# Tuning a helical minibinder against Cas2

The target is the CRISPR-associated endonuclease Cas2 from Candidatus Yanofskybacteria: MSAKNEFIIKFIKTIIATGKDMYFIWQSQPLYYKGVHVSGPEYRRRIDVGLSNLQHRKIIKKLPNGKFKFTRKGKEWFRGSLLKHYRSIGIKWDKKWRVAIFDIPQEMHSKRNRLRLKLRSLGFYMIQKSVFVFPYPCEEELAQYCGSIKVGDYVNILIADSLGFIEGEVKKYYDL

The starting design is a 75-residue minibinder: SAELAREIEELYRISLEIYEQAPPEQRPTLREGAERSYRTLQRLAAAARSPEGEEEVRQRARLSAIFSAALALDD

This is the structural model for those sequences.
Amino acid sequence: MSAKNEFIIKFIKTIIATGKDMYFIWQSQPLYYKGVHVSGPEYRRRIDVGLSNLQHRKIIKKLPNGKFKFTRKGKEWFRGSLLKHYRSIGIKWDKKWRVAIFDIPQEMHSKRNRLRLKLRSLGFYMIQKSVFVFPYPCEEELAQYCGSIKVGDYVNILIADSLGFIEGEVKKYYDL
Amino acid sequence: SAELAREIEELYRISLEIYEQAPPEQRPTLREGAERSYRTLQRLAAAARSPEGEEEVRQRARLSAIFSAALALDD
């Protein structure tokens, strides 16, 4: 598995473990729980079961050197699980919508398409081709991304108390 | 609390590791954003006066980390 893919798996498990999920943290973390060392076969078995499950679901692939990498299906699985991960934090919805709107010039159409794909992969709900909504705070992270691909001047994030006619549909999508 | 501050710092270090794998031209902007988020979250954590306030900051930090992981996934 490449260093990038191995790192992403560690990151997911760290976030999930601190967010009350059942995943275990690999390597580099202390093996203590309430001052008692936790180690040995049970720790390895739990990791092995988790990795075997992900392999069986074709989310990761074991390489000949014993390392793992995300498959293309695995990357799609991670994106499809994002709503579940957001919910696992236990964050309460503040009843406000973050509405990303953009008007990117036609000569920058590849960046516009890239932004659309990224918004969908982050779990935004598309209202129109250039209007996307999200229920949770994301303004700073999205602004950072837009700046990093040089479209920040064309993207605004508005706060709305209601989405009007479509709100019921969007609440259903987010299970709100 | 010291536990919350440690969690925020750990999440920040992880974000930096993820962003080192982004295209080189994106890294400076992503790093600056991660640092800004880290400083804001630490300030909010230090200013929290109640367990409820601390929990709110913790939830915000975890949301930011998950969102940042999703931003990096296709790099």

The binder has three helices and a short tail. Helix 1 lies against target F7 and F11, and helix 2 runs past target G147, S148 and I149. Helix 3 covers a largely hydrophobic surface that includes target L82, Y86, L122, F124 and F134, with charged K118 and E141 alongside.

All structures and binding effects here are computed, so however reasonable they seem, none is a measurement. Each mutant is made from, and compared with, the best design so far. Mutations always refer to binder residues.

## The rim and the end of helix 3

Q21W+G33N+Q59M is predicted to be deleterious. In helix 1, binder Q21 rests on target K4, whereas the larger tryptophan lies against target I15, I16 and F70. Binder N33, in helix 2, meets target Q144. In helix 3, methionine cannot reproduce the hydrogen bond from binder Q59 to the backbone of target G90. Losing that bond may contribute, and a new salt bridge from binder D74 to target K118 does not rescue the mutant.

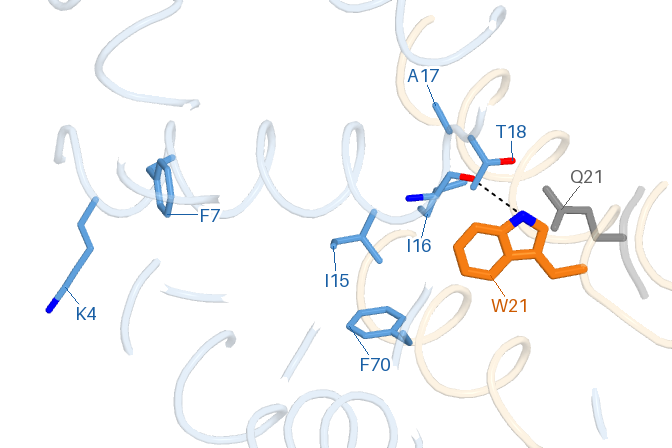
Q21W near target K4, I15, I16 and F70, with the old side chain gray, the new one orange and target residues blue. In every panel, a dashed line is a polar contact in that particular model; the description keeps to bonds found in a majority of the models.

With T29S+A65E+L71F, predicted binding is sharply reduced. No reliable complex emerges, so only the old contacts offer clues. Binder T29 lies on target G147 and S148, and binder A65 just grazes target F11. Binder L71, at the end of helix 3, nestles among target K118, L122, E141 and Y145. A rigid ring may fit poorly there, although a new charge near target F11 could also be costly.

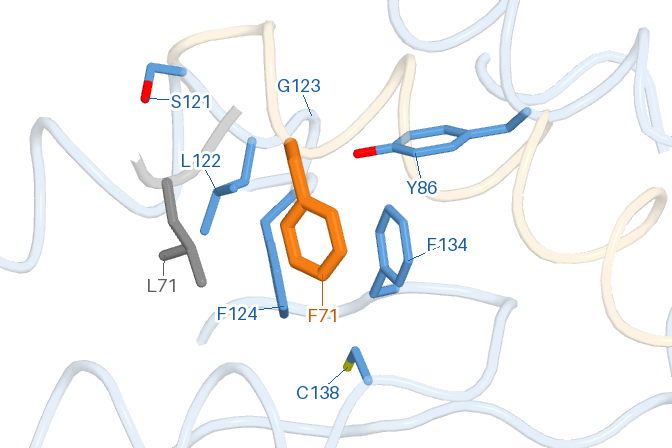
L71F laid onto the earlier design's pose, near target Y86, L122, F124 and F134.

I14F+A34N+L71Q also gives a large predicted loss, again without a dependable pose. Binder I14 touches target F11 and T14, while binder A34 has no regular partner. Glutamine at 71 would put an amide where leucine shields nonpolar surface. The shared loss of L71 suggests that this position needs both a particular shape and hydrophobicity, but neither mutant isolates it.

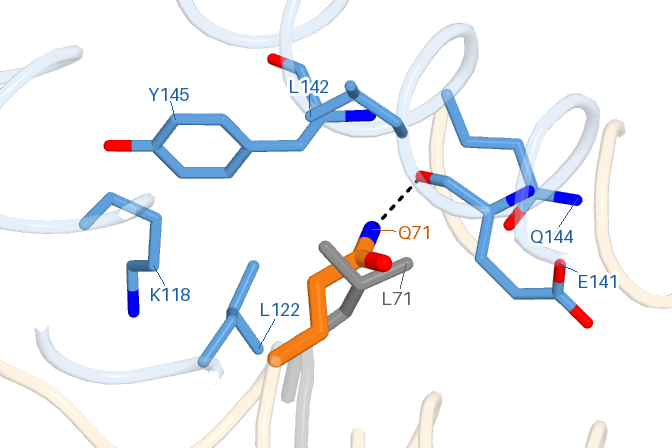
L71Q among target K118, L122, E141 and Y145.

## The body of helix 3 and the tail

R60E+L63T+A70L underperforms in silico. Binder L63 spans target Y86, I89, Y136 and P137, whereas the shorter threonine reaches only target Y86 and I91. Binder L70 adds target R79 to alanine's contact with L82, but binder F67 loses touch with target Y86. Position 60 contributes little either way. Thinner packing around target Y86 is a plausible cause.

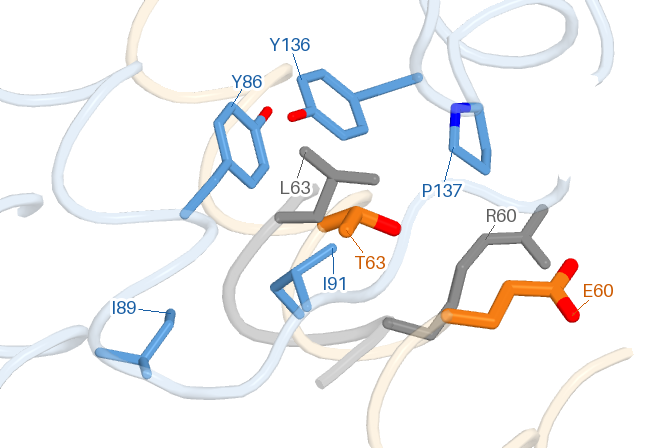
L63T and R60E beside target Y86, I89, I91 and P137.

I14L+L63Q+L73M is predicted to be beneficial. Binder Q63 stays against target Y86 and P137, and its amide permits something leucine's side chain cannot: hydrogen bonds to Y86 and to the backbone of P137. In the tail, binder L73 touches target I8 and F78, while the longer methionine lies across target F70, K75 and F78 and bonds through its backbone to target K118.

Elsewhere, binder Q26 gains hydrogen bonds to target R114 and S148. Binder L14 has no persistent contact in this model, and the bond from binder Q59 to target G90 lapses. Positions 63 and 73 look like the useful changes, though the credit cannot be divided. All three mutations are carried forward.

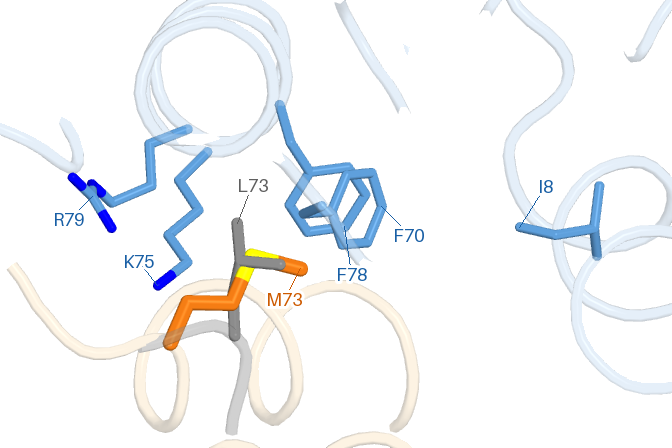
L73M near target I8, F70, K75 and F78.

Q26E+Q63L brings a steep predicted loss. Binder E26 still touches target S148 but gives up glutamine's hydrogen bonds, with no salt bridge to target R114 in return. Restoring leucine at 63 keeps nonpolar packing but removes the bonds to target Y86 and P137. The binder shifts, perhaps because it has lost polar anchors on two helices at once.

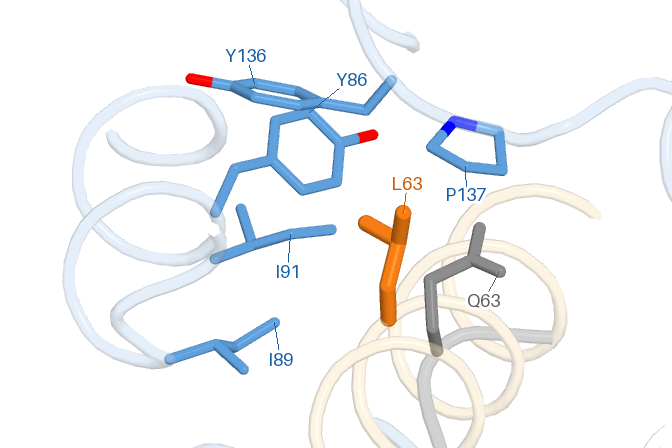
Q63L against target Y86, I89, I91 and P137.

Predicted binding is improved by I66L+F67M, in the middle of helix 3. Binder L66 keeps target H85 and Y86 and trades I89 for F78. Binder M67 retains phenylalanine's contacts with target L82, F124, F134, C138 and E141, releasing Y86. Binder Q59 regains its bond to target G90, and binder Q63 now bonds to Y86 through its backbone. A flexible methionine and a helix-friendly leucine may let the helix seat more comfortably. Both join the best design so far.

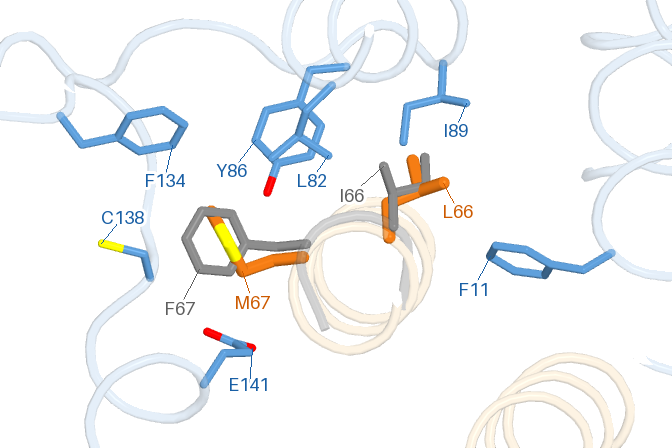
F67M and I66L near target L82, Y86, F134 and C138.

## Helices 1 and 2

I18M+Q26F is predicted to be strongly deleterious. Binder residue 18 moves from target F11 to F7. The ring at 26 lies against target S148 and K150 but cannot replace glutamine's hydrogen bonds. Binder T29 and L30 also leave target S148, and binder M67 leaves target F124. This pattern suggests that Q26 helps hold its stretch of helix 2 in place.

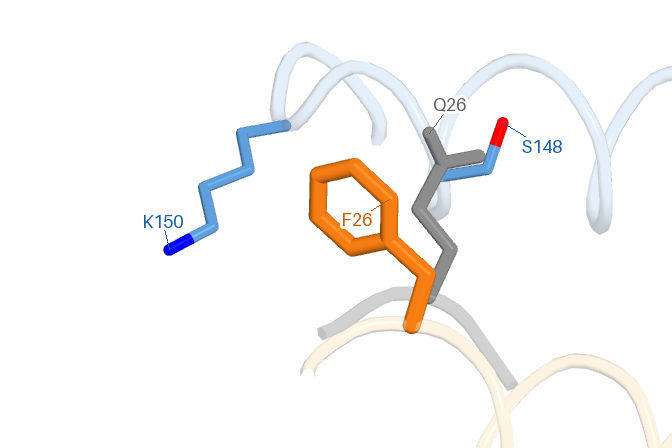
Q26F beside target S148 and K150, with the old binder laid onto the new pose.

I18F+S37Q is predicted to be neutral. Binder F18 exchanges one aromatic partner, target F11, for another, F70. Binder S37 only brushes target Q144, whereas the longer glutamine forms a hydrogen bond with target E141. The added bond brings no net benefit in this combination, and neither mutation is kept.

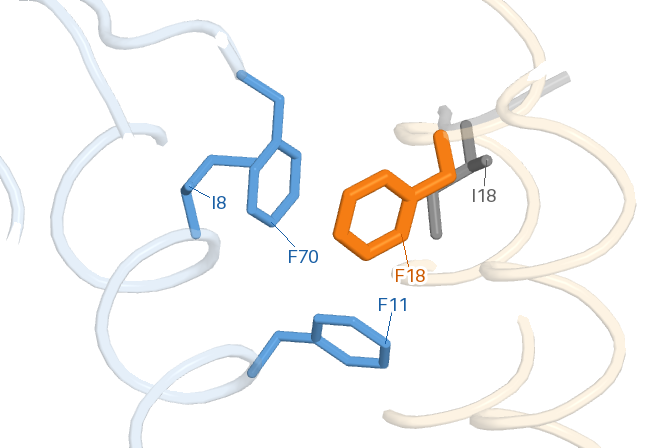
I18F near target I8, F11 and F70.

For Q21E+A34V, the result is a predicted loss. Binder Q21 is by now only marginally in contact with target I8 and K75, and glutamate finds no lasting partner. Position 34 skims target Q144 as either alanine or valine. Binder M67 loses target F124, but the local contacts do not explain the outcome.

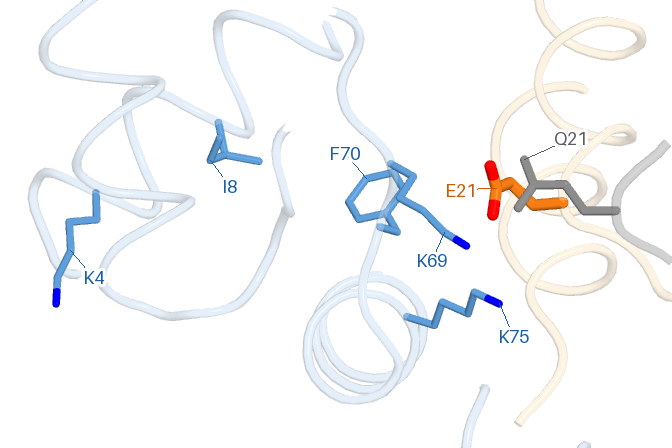
Q21E near target K4, I8 and K75.

## The C-terminal contacts and the flanking helices

E17A+L30N+L71R underperforms badly in silico and yields no trustworthy pose. The mutations remove the side chains that binder E17 rests on target F7 and binder L30 on target S148. Arginine at 71 would bring a positive charge next to target K118, L122 and L142, which nearby E141 may be unable to offset. This again points to L71, with the same caution about accompanying mutations.

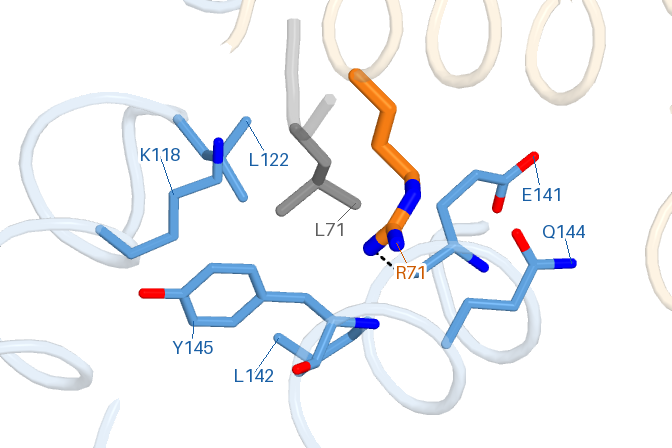
L71R among target K118, L122, E141, L142 and Y145.

E7Y+L14W+M73Q reduces predicted binding. Binder Q73 preserves the backbone bond to target K118 but loses methionine's packing on target F70, K75 and F78, so similar length seems insufficient without a nonpolar tip. Binder L14, which in the best design so far touches target F7 and F11, gives way to a tryptophan that meets K13 instead. Binder Y7 finds no consistent partner. The contacts of binder Q59 with target G90 and binder M67 with target F124 also disappear.

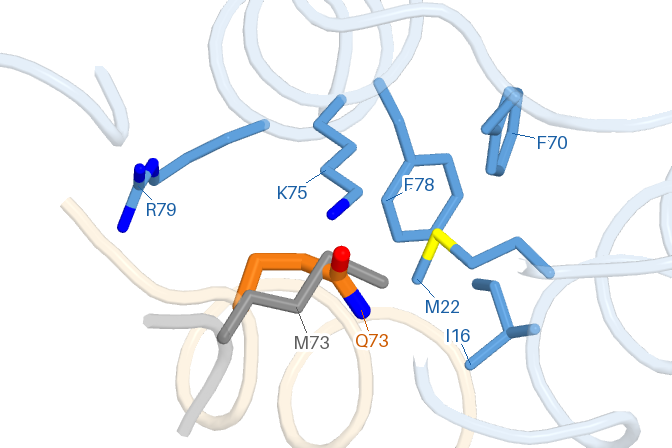
M73Q near target F70, K75 and F78.

The mutant E17F+T29H+A65V is predicted to be deleterious. Binder F17 fails to keep glutamate's contact with target F7, so an aromatic neighbour does not guarantee stacking. Binder H29 retains target G147 and S148, and binder V65 now packs against target F11. Meanwhile, binder Q26 loses its bond to target R114 and binder M67 loses target F124, which may outweigh the added packing.

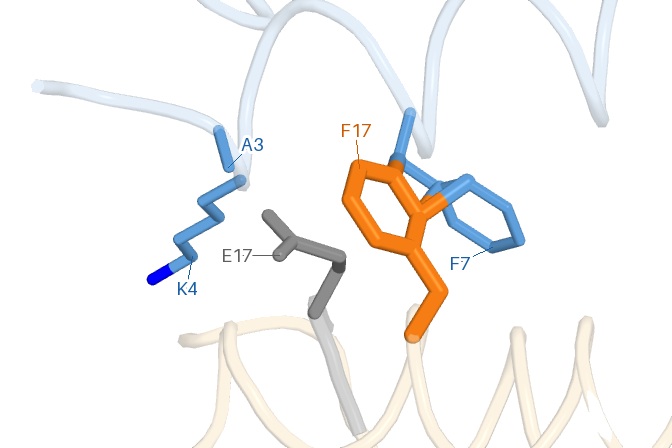
E17F near target A3, K4 and F7.

## Across the binding face

A large predicted loss follows Q21A+L30Q+A70N. Binder A21 is peripheral, and binder Q30 adds a hydrogen bond to target S148. However, the pose moves and binder Q26 loses its bonds to target R114 and S148. At 70, asparagine replaces a small methyl group against target F78 and L82 and also reaches L122. An amide in such hydrophobic surroundings is probably costly.

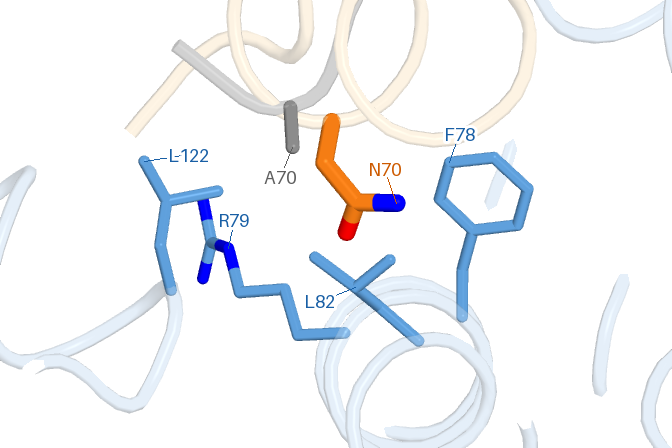
A70N among target F78, R79, L82 and L122.

With E7K+E10K+M73F, predicted binding falls sharply. Binder F73 keeps methionine's partners and adds target R79, yet the binder is displaced. Of the charge reversals in helix 1, K7 remains marginal and K10 loses glutamate's contact with target W26. Binder Q26 loses its bond to target R114, Q59 its bond to G90, and M67 its contact with F124. Either the rigid ring or the added positive charge, facing a lysine-rich target, could be responsible.

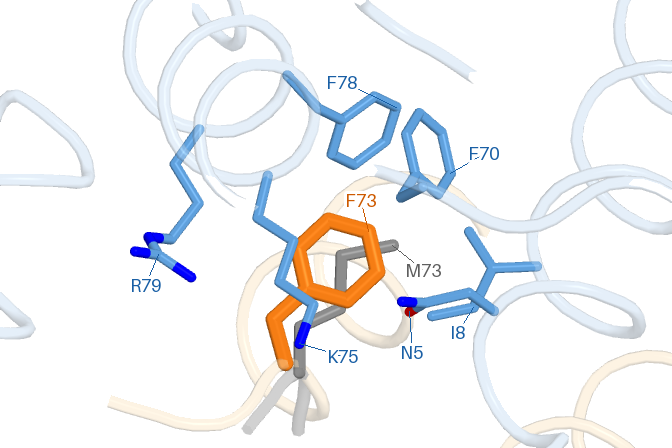
M73F near target F70, K75, F78 and R79.

I18Y+R62S+Q63L is predicted to be severely deleterious. Binder Y18 leaves target F11 for I16 and T18, and serine at 62 removes a faint contact with target I89. Binder L63 packs against target Y86, I89 and I91 but loses P137 and the hydrogen bonds of Q63. The pose shifts, and binder Q26 loses its bonds too. Both mutants containing Q63L thus move and fare poorly, which supports a positioning role for glutamine without proving it.

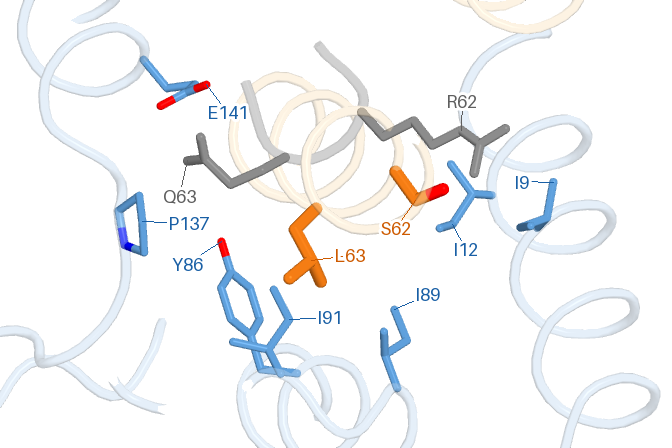
Q63L and R62S near target Y86, I89, I91 and P137.

## The resulting design

The overall best carries I14L+L63Q+I66L+F67M+L73M: SAELAREIEELYRLSLEIYEQAPPEQRPTLREGAERSYRTLQRLAAAARSPEGEEEVRQRARQSALMSAALAMDD

It far outperforms the starting design in silico, and its interface is modelled with confidence. Its tail also forms salt bridges from binder D75 to target R79 and K118.

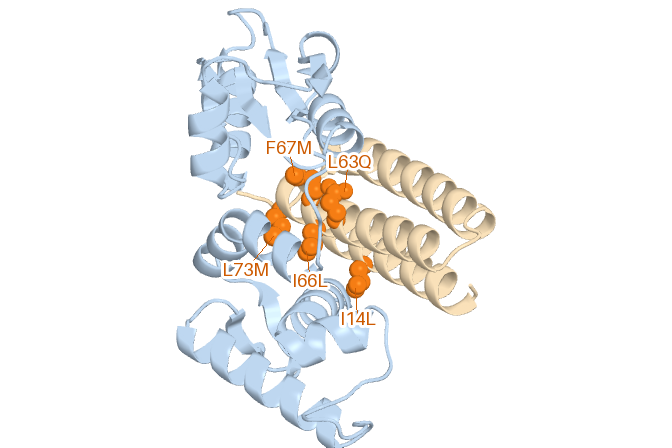
The final complex, with the target pale blue, the binder pale orange and side chains that differ from the start as orange spheres.

## What Cas2 wants from a binder

The predictions favor an interface carried by helix 3 and the tail, using aliphatic or flexible nonpolar side chains. Binder L66 and a small A70 cover target F78, M67 reaches target F124 and F134, L71 sits between target L122 and Y145, and M73 lies along target F70 and F78.

Around this core, they favor glutamines able to form specific hydrogen bonds: binder Q63 with target Y86 and P137, Q26 with R114 and S148, and Q59 with G90. In helix 1, binder L14 and I18 supply modest nonpolar packing on target F11, with some latitude at 18.

The predictions argue against polar side chains at binder positions 70, 71 and 73, against replacing Q26 or Q63, and against adding aromatic bulk simply to gain contact. Since every mutant combines several mutations, these preferences remain inferences. Their common theme is that a new contact is worth little if the established ones slip.